# Shaping an antibody Fv against a YCII-related domain-containing protein

The target was a YCII-related domain-containing protein: MVVTVVLGTYTAPEADVVAGLPAHLVFLEELLADGRLLTGGRNVPGDGSVLVLHGVEPNDALAVLAPDPYVTSGVVRYEVAGAFLPGMLAPGLAEVLGDAS

The starting Fv, with each chain numbered sequentially: VH: DVQLQESGPSLVKPSQTLSLTCSVTGDSVSSGLRSWIRKFPGNRLEYMGYVYDPGLTFYNPSLKSRISITRDTSKNQYYLDLNSVTTEDTATYYCANNQLRYWGQGTLVTVSA VL: DIVLTQSPATLSVTPGNSVSLSCRASQSIGKYFHWYQQKSHESPRLLIKFGTTLESGIPSRFSGSGSGTDFTLSINSVETEDFGMYFCQQYLTMPMTFGGGTKLEIK

A model of the two together, with the target as the first chain:
Amino acid sequence: MVVTVVLGTYTAPEADVVAGLPAHLVFLEELLADGRLLTGGRNVPGDGSVLVLHGVEPNDALAVLAPDPYVTSGVVRYEVAGAFLPGMLAPGLAEVLGDAS
Amino acid sequence: DVQLQESGPSLVKPSQTLSLTCSVTGDSVSSGLRSWIRKFPGNRLEYMGYVYDPGLTFYNPSLKSRISITRDTSKNQYYLDLNSVTTEDTATYYCANNQLRYWGQGTLVTVSA
Amino acid sequence: DIVLTQSPATLSVTPGNSVSLSCRASQSIGKYFHWYQQKSHESPRLLIKFGTTLESGIPSRFSGSGSGTDFTLSINSVETEDFGMYFCQQYLTMPMTFGGGTKLEIK
Repeated sequence: MVVTVVLGTYTAPEADVVAGLPAHLVFLEELLADGRLLTGGRNVPGDGSVLVLHGVEPNDALAVLAPDPYVTSGVVRYEVAGAFLPGMLAPGLAEVLGDAS
Repeated sequence: DVQLQESGPSLVKPSQTLSLTCSVTGDSVSSGLRSWIRKFPGNRLEYMGYVYDPGLTFYNPSLKSRISITRDTSKNQYYLDLNSVTTEDTATYYCANNQLRYWGQGTLVTVSA
Repeated sequence: DIVLTQSPATLSVTPGNSVSLSCRASQSIGKYFHWYQQKSHESPRLLIKFGTTLESGIPSRFSGSGSGTDFTLSINSVETEDFGMYFCQQYLTMPMTFGGGTKLEIK
């Protein structure tokens, strides 16, 4: 299945990021539980985030993320960075992704 | 089988620093929100703050910058320091994970001369 | 801060009857909202998460409804172990805030 990489950019002060973090994490946990989120976290500079989605086409990614409290409150803007079909996999990752190859 | 357990003094004198430890088993303190909450006499709950990862912390402004929440991943513990306490800080203190799914047993801290 | 107002403060019920507890938020919090039970000398126990979702291990006689500003916890056929304190909590924005609680007691 497709893997879609999404970049988040904070569009509000850090205080607003901090204020909304608990609700944002619950939104991400829902995606994690249903298998649409593989991983995510703050980017290295700390001014945004990276989300890695599975089974979400690049053209659907922003709609899937639209209910995120960070999006609805204007804290984050998401942008699709790219998408790929997994071909090169570290040991054990094929089982996590549920790929038949 | 996530368990959280508060430890620390039960009696603290005014103007001292209240220091509490939350020991965590069945989960790693390096992930998720790590929170402190207190319950005053009369059943009023106050959210004190959280630490998440380096650089993301929240402290309730009601505590007027007296609070610090830190963690030690090697011990799987996180900590509350509350400076310059008064009798109004007498409460039962709880640690909790994430969006307060699991809570510790609570520890009563009395601030008295 | 978002104020959560619980009513009633005390609710007396005969075991076997059903009850509803109310929590109202001072502004919309969507479904970013939890219900807890706390018995004497015990830690809070999560009952209903994300407004309406029953927490794993909680009896099905508990249910949550509502979104936005008005939330209800319902207990169908109250059992003797259900007596104690119930409180609501929002986590849409910091600080997290709590309702004042409803004491459920035997009539």

All structures and effects on binding described here were computed by a prediction model, and none was measured in a laboratory.

## The heavy- and light-chain flanks

The first variant was H:L56I/L:Y91F (H: and L: mark the binder's heavy and light chains, and target residues have no prefix). H:Leu56 had rested against Arg42, and L:Tyr91 against Pro22, Ala23 and Val26. For the binder in complex with the target, the pair was predicted to enhance affinity, and it became the parent sequence.

H:Ile56 only grazed Val18 and Arg42, while L:Phe91 kept Pro22 and Val26. Elsewhere, L:Lys31 gained a salt bridge to Glu30. That bridge may have helped, as may the removal of a hydroxyl from a nonpolar patch, but neither swap could be credited alone.

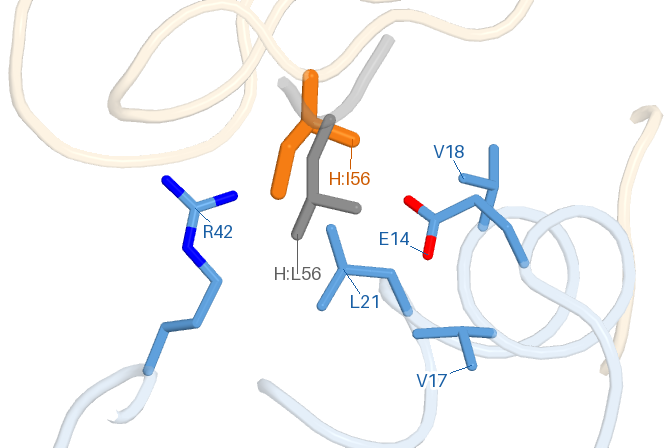
H:L56I is shown with the old side chain in gray, the new one in orange, and target residues Glu14, Val17, Val18, Leu21 and Arg42 in blue. The close-ups each come from a single predicted structure, whose polar contacts are dashed; the description keeps to bonds found in a majority of the models.

H:L33M changed a CDR-H1 leucine that lay against Pro22 and Leu25. Predicted affinity went down, and the parent sequence was kept. Methionine touched Leu21 and Pro22 but gave up Leu25. Both side chains are hydrophobic, so the branched, less flexible leucine probably matched this helical surface better in shape.

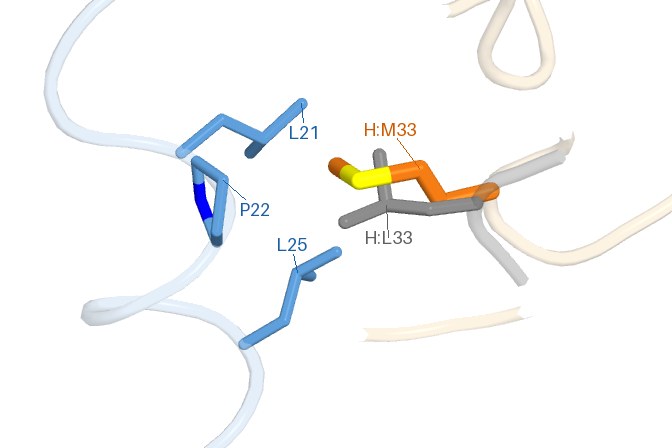
H:L33M is shown beside target residues Leu21, Pro22 and Leu25.

Next came H:Y50N/H:Y52F/H:P54L/L:L92I. In CDR-H2, H:Tyr50 had hydrogen-bonded to the Val18 backbone and covered Leu21 and Pro22, H:Tyr52 had touched Leu21 and Leu25, and H:Pro54 had made no lasting contact. L:Leu92 had brushed Ala19, Gly20 and Ala23. These swaps were expected to lower affinity and were dropped.

H:Asn50 lost hold of the target, whereas H:Phe52 and L:Ile92 kept the old contacts and H:Leu54 reached Arg42. Losing the ring and hydrogen bond of H:Tyr50 was the likeliest cost.

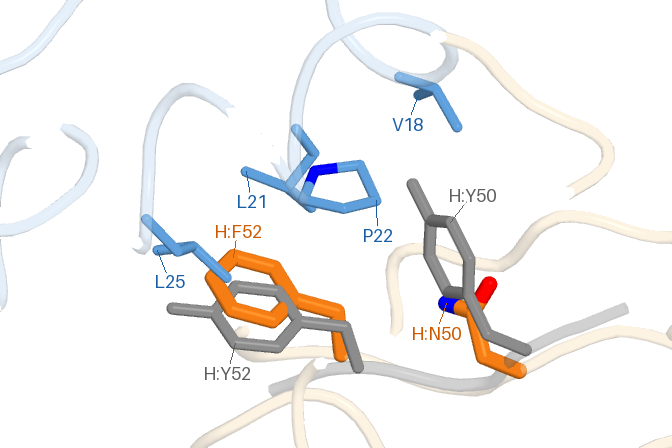
H:Y52F and H:Y50N are shown with target residues Val18, Leu21, Pro22 and Leu25.

## The light-chain loops and their neighbours

In H:R101E/L:K31R/L:Y32W/L:M94A, only H:Arg101 had lacked a steady target partner. L:Lys31 had paired with Glu30, and L:Tyr32 had touched Ala23, Val26 and Pro69. L:Met94 had contacted Ala19 and Pro22, with a backbone-to-backbone hydrogen bond to Ala19. The combination was modelled as affinity-enhancing and became the parent sequence.

L:Trp32 added Phe27 to the tyrosine's contacts, L:Arg31 kept the salt bridge, and L:Ala94 held Ala19 while releasing Pro22. H:Glu101 stayed out of contact. Elsewhere, H:Asn98 replaced H:Gln99 in touching Pro22 and bonding to its backbone, and L:Phe91 picked up Ala23. The larger indole plausibly covered more hydrophobic surface, although its share of the gain was not isolated.

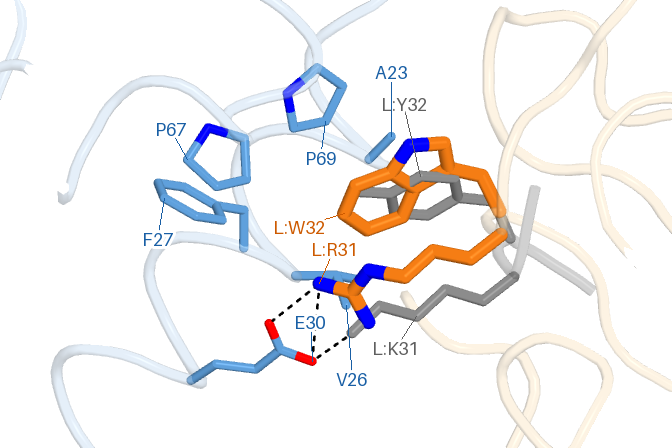
L:Y32W and L:K31R are shown with target residues Ala23, Val26, Phe27, Glu30, Pro67 and Pro69.

H:Y52R/L:F50G/L:T93S/L:A94S altered H:Tyr52 on Leu21 and Leu25, L:Phe50 on Val26, L:Thr93 at the fringe of Ala19 and Gly20, and L:Ala94 on Ala19. Computed affinity fell sharply, so the parent sequence stood.

H:Arg52 retained only Leu25, and L:Gly50 had no side chain to offer Val26. L:Ser93 skimmed Ala19, and L:Ser94 added a hydrogen bond to that residue's backbone. H:Leu33 gained Leu21, but H:Asn98 no longer packed against Pro22. The loss of aromatic packing probably outweighed the new polar bond.

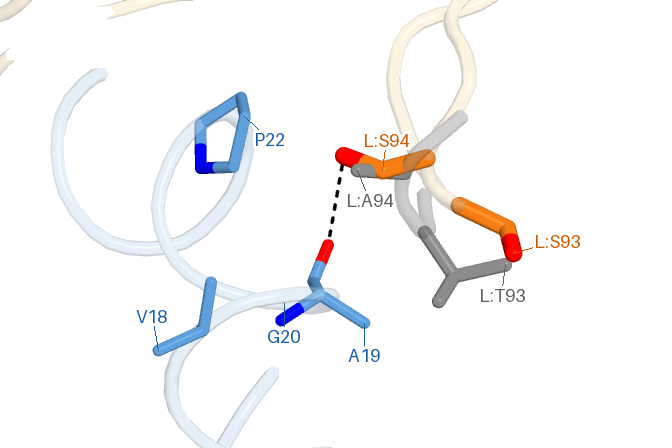
L:A94S and L:T93S are shown with target residues Val18, Ala19, Gly20 and Pro22.

## The heavy-chain loops along the helix

H:L33R/H:F58I replaced the leucine on Pro22 and Leu25 and a CDR-H2 phenylalanine on Val18. The pair was expected to lower affinity greatly and was not kept.

H:Arg33 formed a salt bridge with Glu29, and H:Ile58 settled on Leu21 and Pro22. H:Tyr52 reached Glu29, and the light chain gained hydrogen bonds to the Ala19 and Ala23 backbones. However, H:Tyr50 lost both its Val18 bond and its packing. The new polar contacts apparently could not repay the disruption of this hydrophobic cluster.

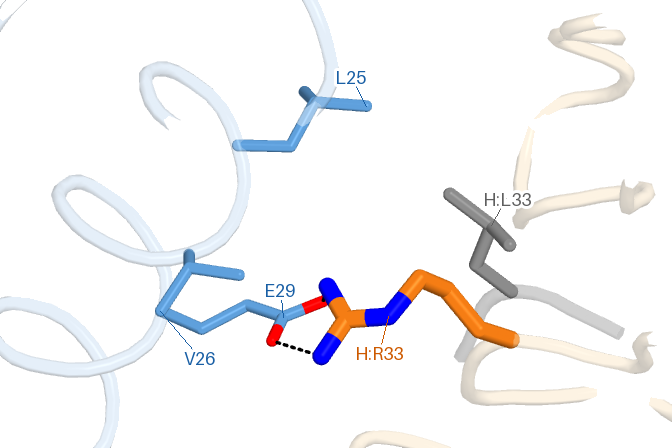
H:L33R is shown near target residues Leu25, Val26 and Glu29, with the old binder laid onto the new pose.

H:Q99P changed a CDR-H3 glutamine that by now rested only on Val26. In the modelled complex this was an affinity-enhancing change, and it entered the parent sequence. Proline also rested on Val26, so the contacts did not explain the gain. Its ring restricts the backbone and may have steadied the loop in a suitable shape.

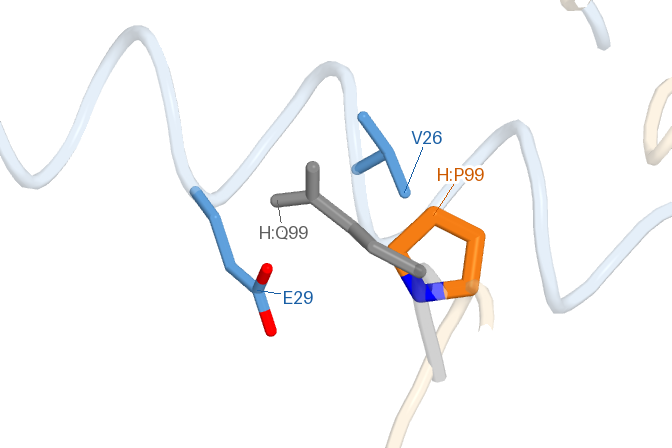
H:Q99P is shown with target residues Val26 and Glu29.

## The rings around Ala23 and Val26

L:W32Y/L:F91Y restored two starting tyrosines. L:Trp32 had spanned Ala23, Val26, Phe27 and Pro69, and L:Phe91 had touched Ala23 and Val26. Predicted affinity dropped, and the parent sequence stayed.

L:Tyr91 kept the same partners, but L:Tyr32 lost Val26 and Phe27, and the bridge from L:Arg31 to Glu30 disappeared. This pointed to the smaller ring in CDR-L1, without excluding a cost from the L:Tyr91 hydroxyl.

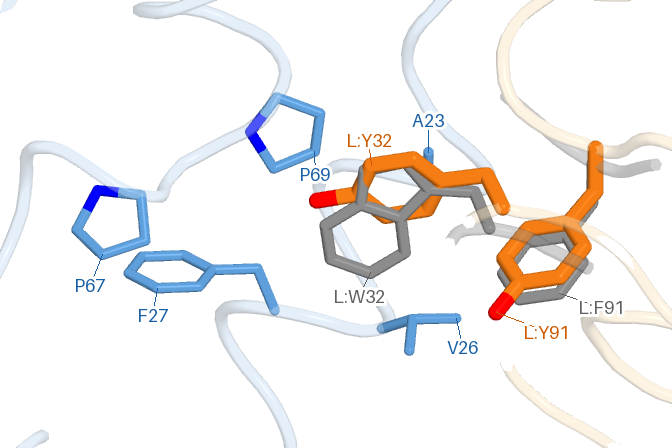
L:W32Y and L:F91Y are shown with target residues Ala23, Val26, Phe27, Pro67 and Pro69.

H:T57A/L:W32V/L:F91Y/L:T93F changed the same rings over Ala23 and Val26, along with H:Thr57 and L:Thr93, which had lightly touched Val18 and Ala19, respectively. These swaps were expected to weaken binding severely and were discarded.

L:Val32 scarcely reached Ala23 and Pro69, L:Phe93 found no stable partner, and H:Ala57 and L:Tyr91 kept the earlier contacts. The Glu30 bridge, the bond from L:Ala94 to Ala19 and a contact of H:Ile56 with Leu21 were all lost. Valine, though hydrophobic, was probably too small to stand in for tryptophan.

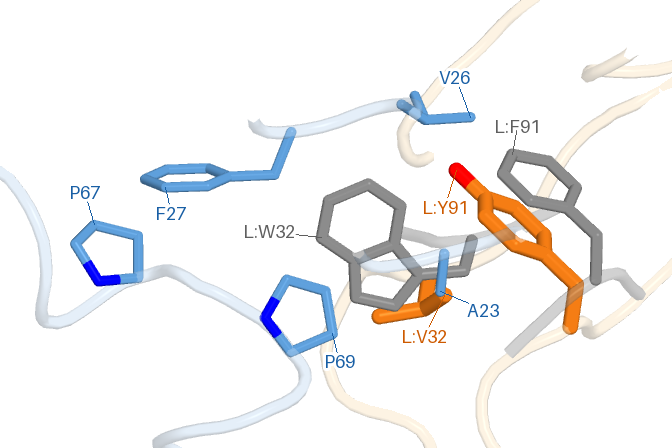
L:W32V and L:F91Y are shown with target residues Ala23, Val26, Phe27, Pro67 and Pro69.

## The surface around Leu21

H:Y52F, now alone, removed the hydroxyl from the ring lying on Leu21 and Leu25. It was predicted to be roughly affinity-neutral, and the parent sequence kept its tyrosine. Phenylalanine touched the same leucines, suggesting that the ring did the work here.

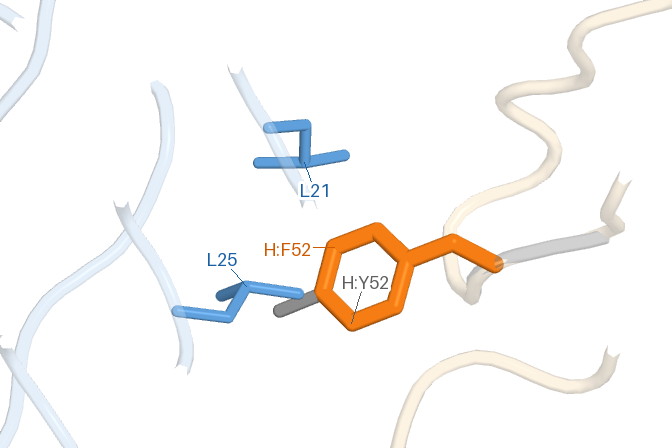
H:Y52F is shown with target residues Leu21 and Leu25.

H:L33D/H:Y50S/H:F58H/L:L92V changed H:Leu33 on Leu21, Pro22 and Leu25, H:Tyr50 on Val18, Leu21 and Pro22, and H:Phe58 on Val18. L:Leu92 had made only glancing contacts, including Ala19 and Pro69. Computed affinity went steeply down, and the variant was set aside.

No reliable pose emerged, so new contacts could not be assigned. Smaller polar or charged side chains presumably suited this nonpolar surface poorly, especially aspartate, which is costly to remove from water.

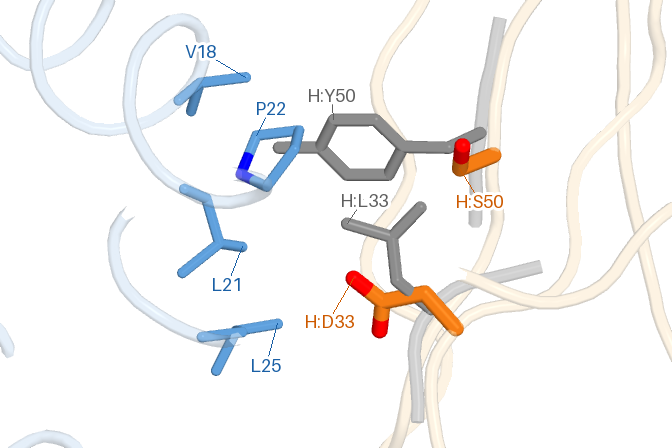
H:L33D and H:Y50S are shown near target residues Val18, Leu21, Pro22 and Leu25, with the variant laid onto the earlier design's pose.

H:Y50H changed only the tyrosine that bonded to the Val18 backbone and covered Leu21 and Pro22. It was expected to lower affinity and was not adopted. Histidine kept just Pro22, and H:Ile56 also lost Leu21. Like asparagine and serine, histidine probably lacked the length and nonpolar area to pack and reach the backbone at once.

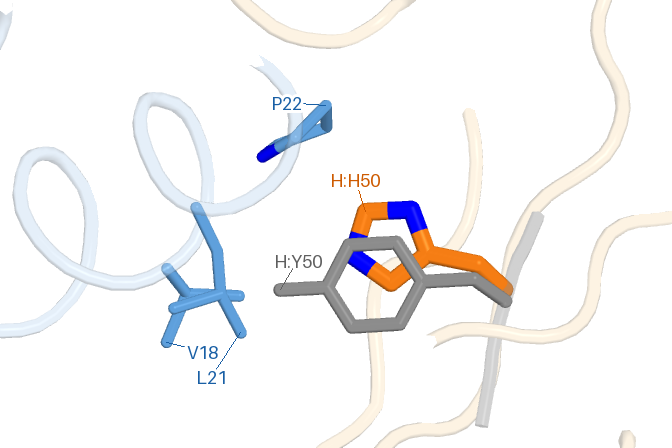
H:Y50H is shown with target residues Val18, Leu21 and Pro22.

## CDR-H3 and the adjoining light chain

H:L33M/H:P99Q/L:W32Y/L:F91A involved H:Leu33 on Leu21, Pro22 and Leu25, and H:Pro99, L:Trp32 and L:Phe91 around Val26. For the complex, it was predicted to be a strongly affinity-reducing change, and the parent sequence was retained.

H:Met33 again lost Leu25, L:Tyr32 lost Phe27, and L:Ala91 merely brushed Ala23. H:Asn98 let go of Pro22. Hydrogen bonds appeared from H:Gln99 to Glu29 and from L:Thr93 to the Ala19 backbone, and H:Ile56 met Arg42, but these seemingly could not offset thinner packing along the helix.

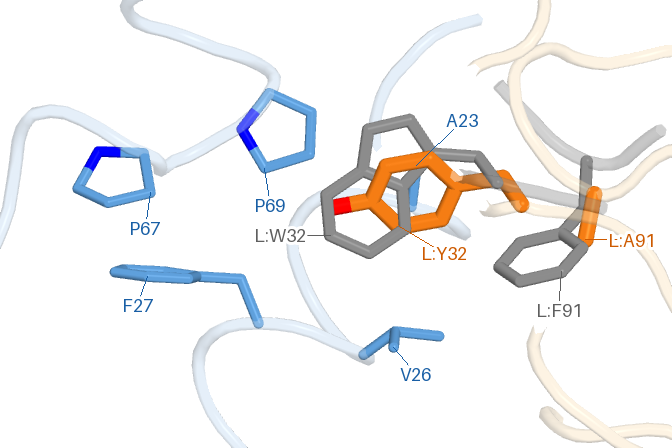
L:W32Y and L:F91A are shown with target residues Ala23, Val26, Phe27, Pro67 and Pro69.

H:N98S shortened the CDR-H3 residue that touched Pro22 and hydrogen-bonded to its backbone. Predicted affinity declined, so asparagine stayed. Serine made only faint contact with Val26 and Glu29. Although it can donate a hydrogen bond, it was probably too short to make this one.

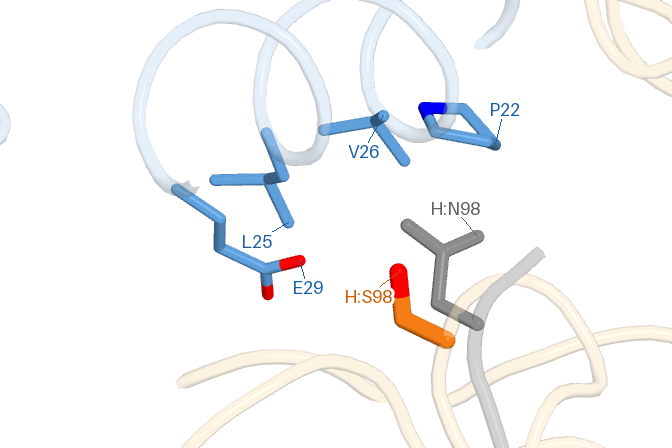
H:N98S is shown with target residues Pro22, Leu25, Val26 and Glu29.

H:Y52R/L:W32R/L:F50R/L:F91V replaced the ring on Leu21 and Leu25 together with the light-chain rings surrounding Val26. These swaps were expected to lower affinity greatly and were rejected.

The binder adopted a different pose. H:Arg52 paired with Asp16, and L:Arg32 paired with Glu14 while lying near the like-charged Arg42. L:Arg50 met Thr9 and Asp47, and L:Val91 grazed Ala12 and Pro13. Removing the rings likely undid the match to the hydrophobic helix, leaving the arginines to settle near acidic residues.

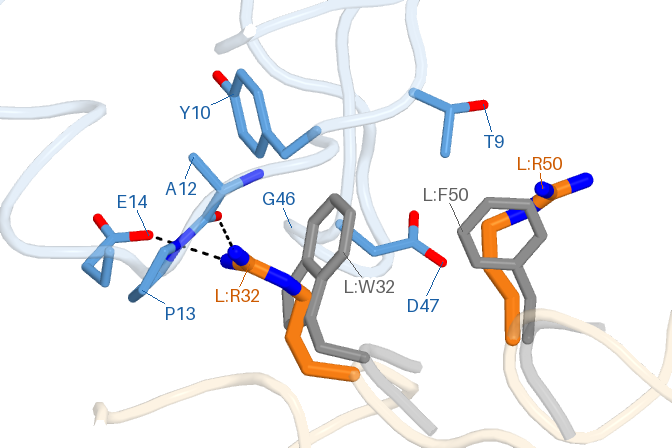
L:W32R and L:F50R are shown near target residues including Thr9, Tyr10, Glu14 and Asp47, with the old binder laid onto the new pose.

## The whole interface

The best design carried H:L56I/H:Q99P/H:R101E/L:K31R/L:Y32W/L:Y91F/L:M94A. Its interface was modelled with confidence, and it was predicted to bind far better than the starting Fv.

Its sequence was: VH: DVQLQESGPSLVKPSQTLSLTCSVTGDSVSSGLRSWIRKFPGNRLEYMGYVYDPGITFYNPSLKSRISITRDTSKNQYYLDLNSVTTEDTATYYCANNPLEYWGQGTLVTVSA VL: DIVLTQSPATLSVTPGNSVSLSCRASQSIGRWFHWYQQKSHESPRLLIKFGTTLESGIPSRFSGSGSGTDFTLSINSVETEDFGMYFCQQFLTAPMTFGGGTKLEIK

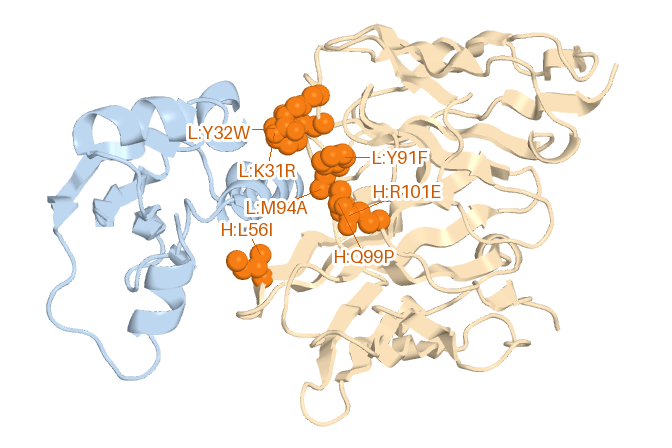
The final complex is shown with the target in pale blue, the binder in pale orange, and side chains that differ from the start as orange spheres.

The predictions favored close hydrophobic cover of the target's helical surface from Val18 to Phe27. On the heavy chain, this meant branched H:Leu33, H:Tyr50 with its ring and backbone-binding hydroxyl, and either H:Tyr52 or H:Phe52, with H:Ile56 and H:Phe58 covering Val18. In CDR-H3 they favored the amide of H:Asn98 at the Pro22 backbone and rigid H:Pro99 beside Val26.

On the light chain, where the evidence came only from combined swaps, they favored large L:Trp32 reaching Phe27 and Pro69, with aromatic L:Phe50 and L:Phe91 on Val26. Positively charged L:Arg31 at Glu30, the L:Ala94 backbone at Ala19 and the unvaried L:Met96 on Pro22 completed the interface.

The predictions disfavored variants that shrank the contacting rings or placed charges against the nonpolar centre, even when new salt bridges or hydrogen bonds formed.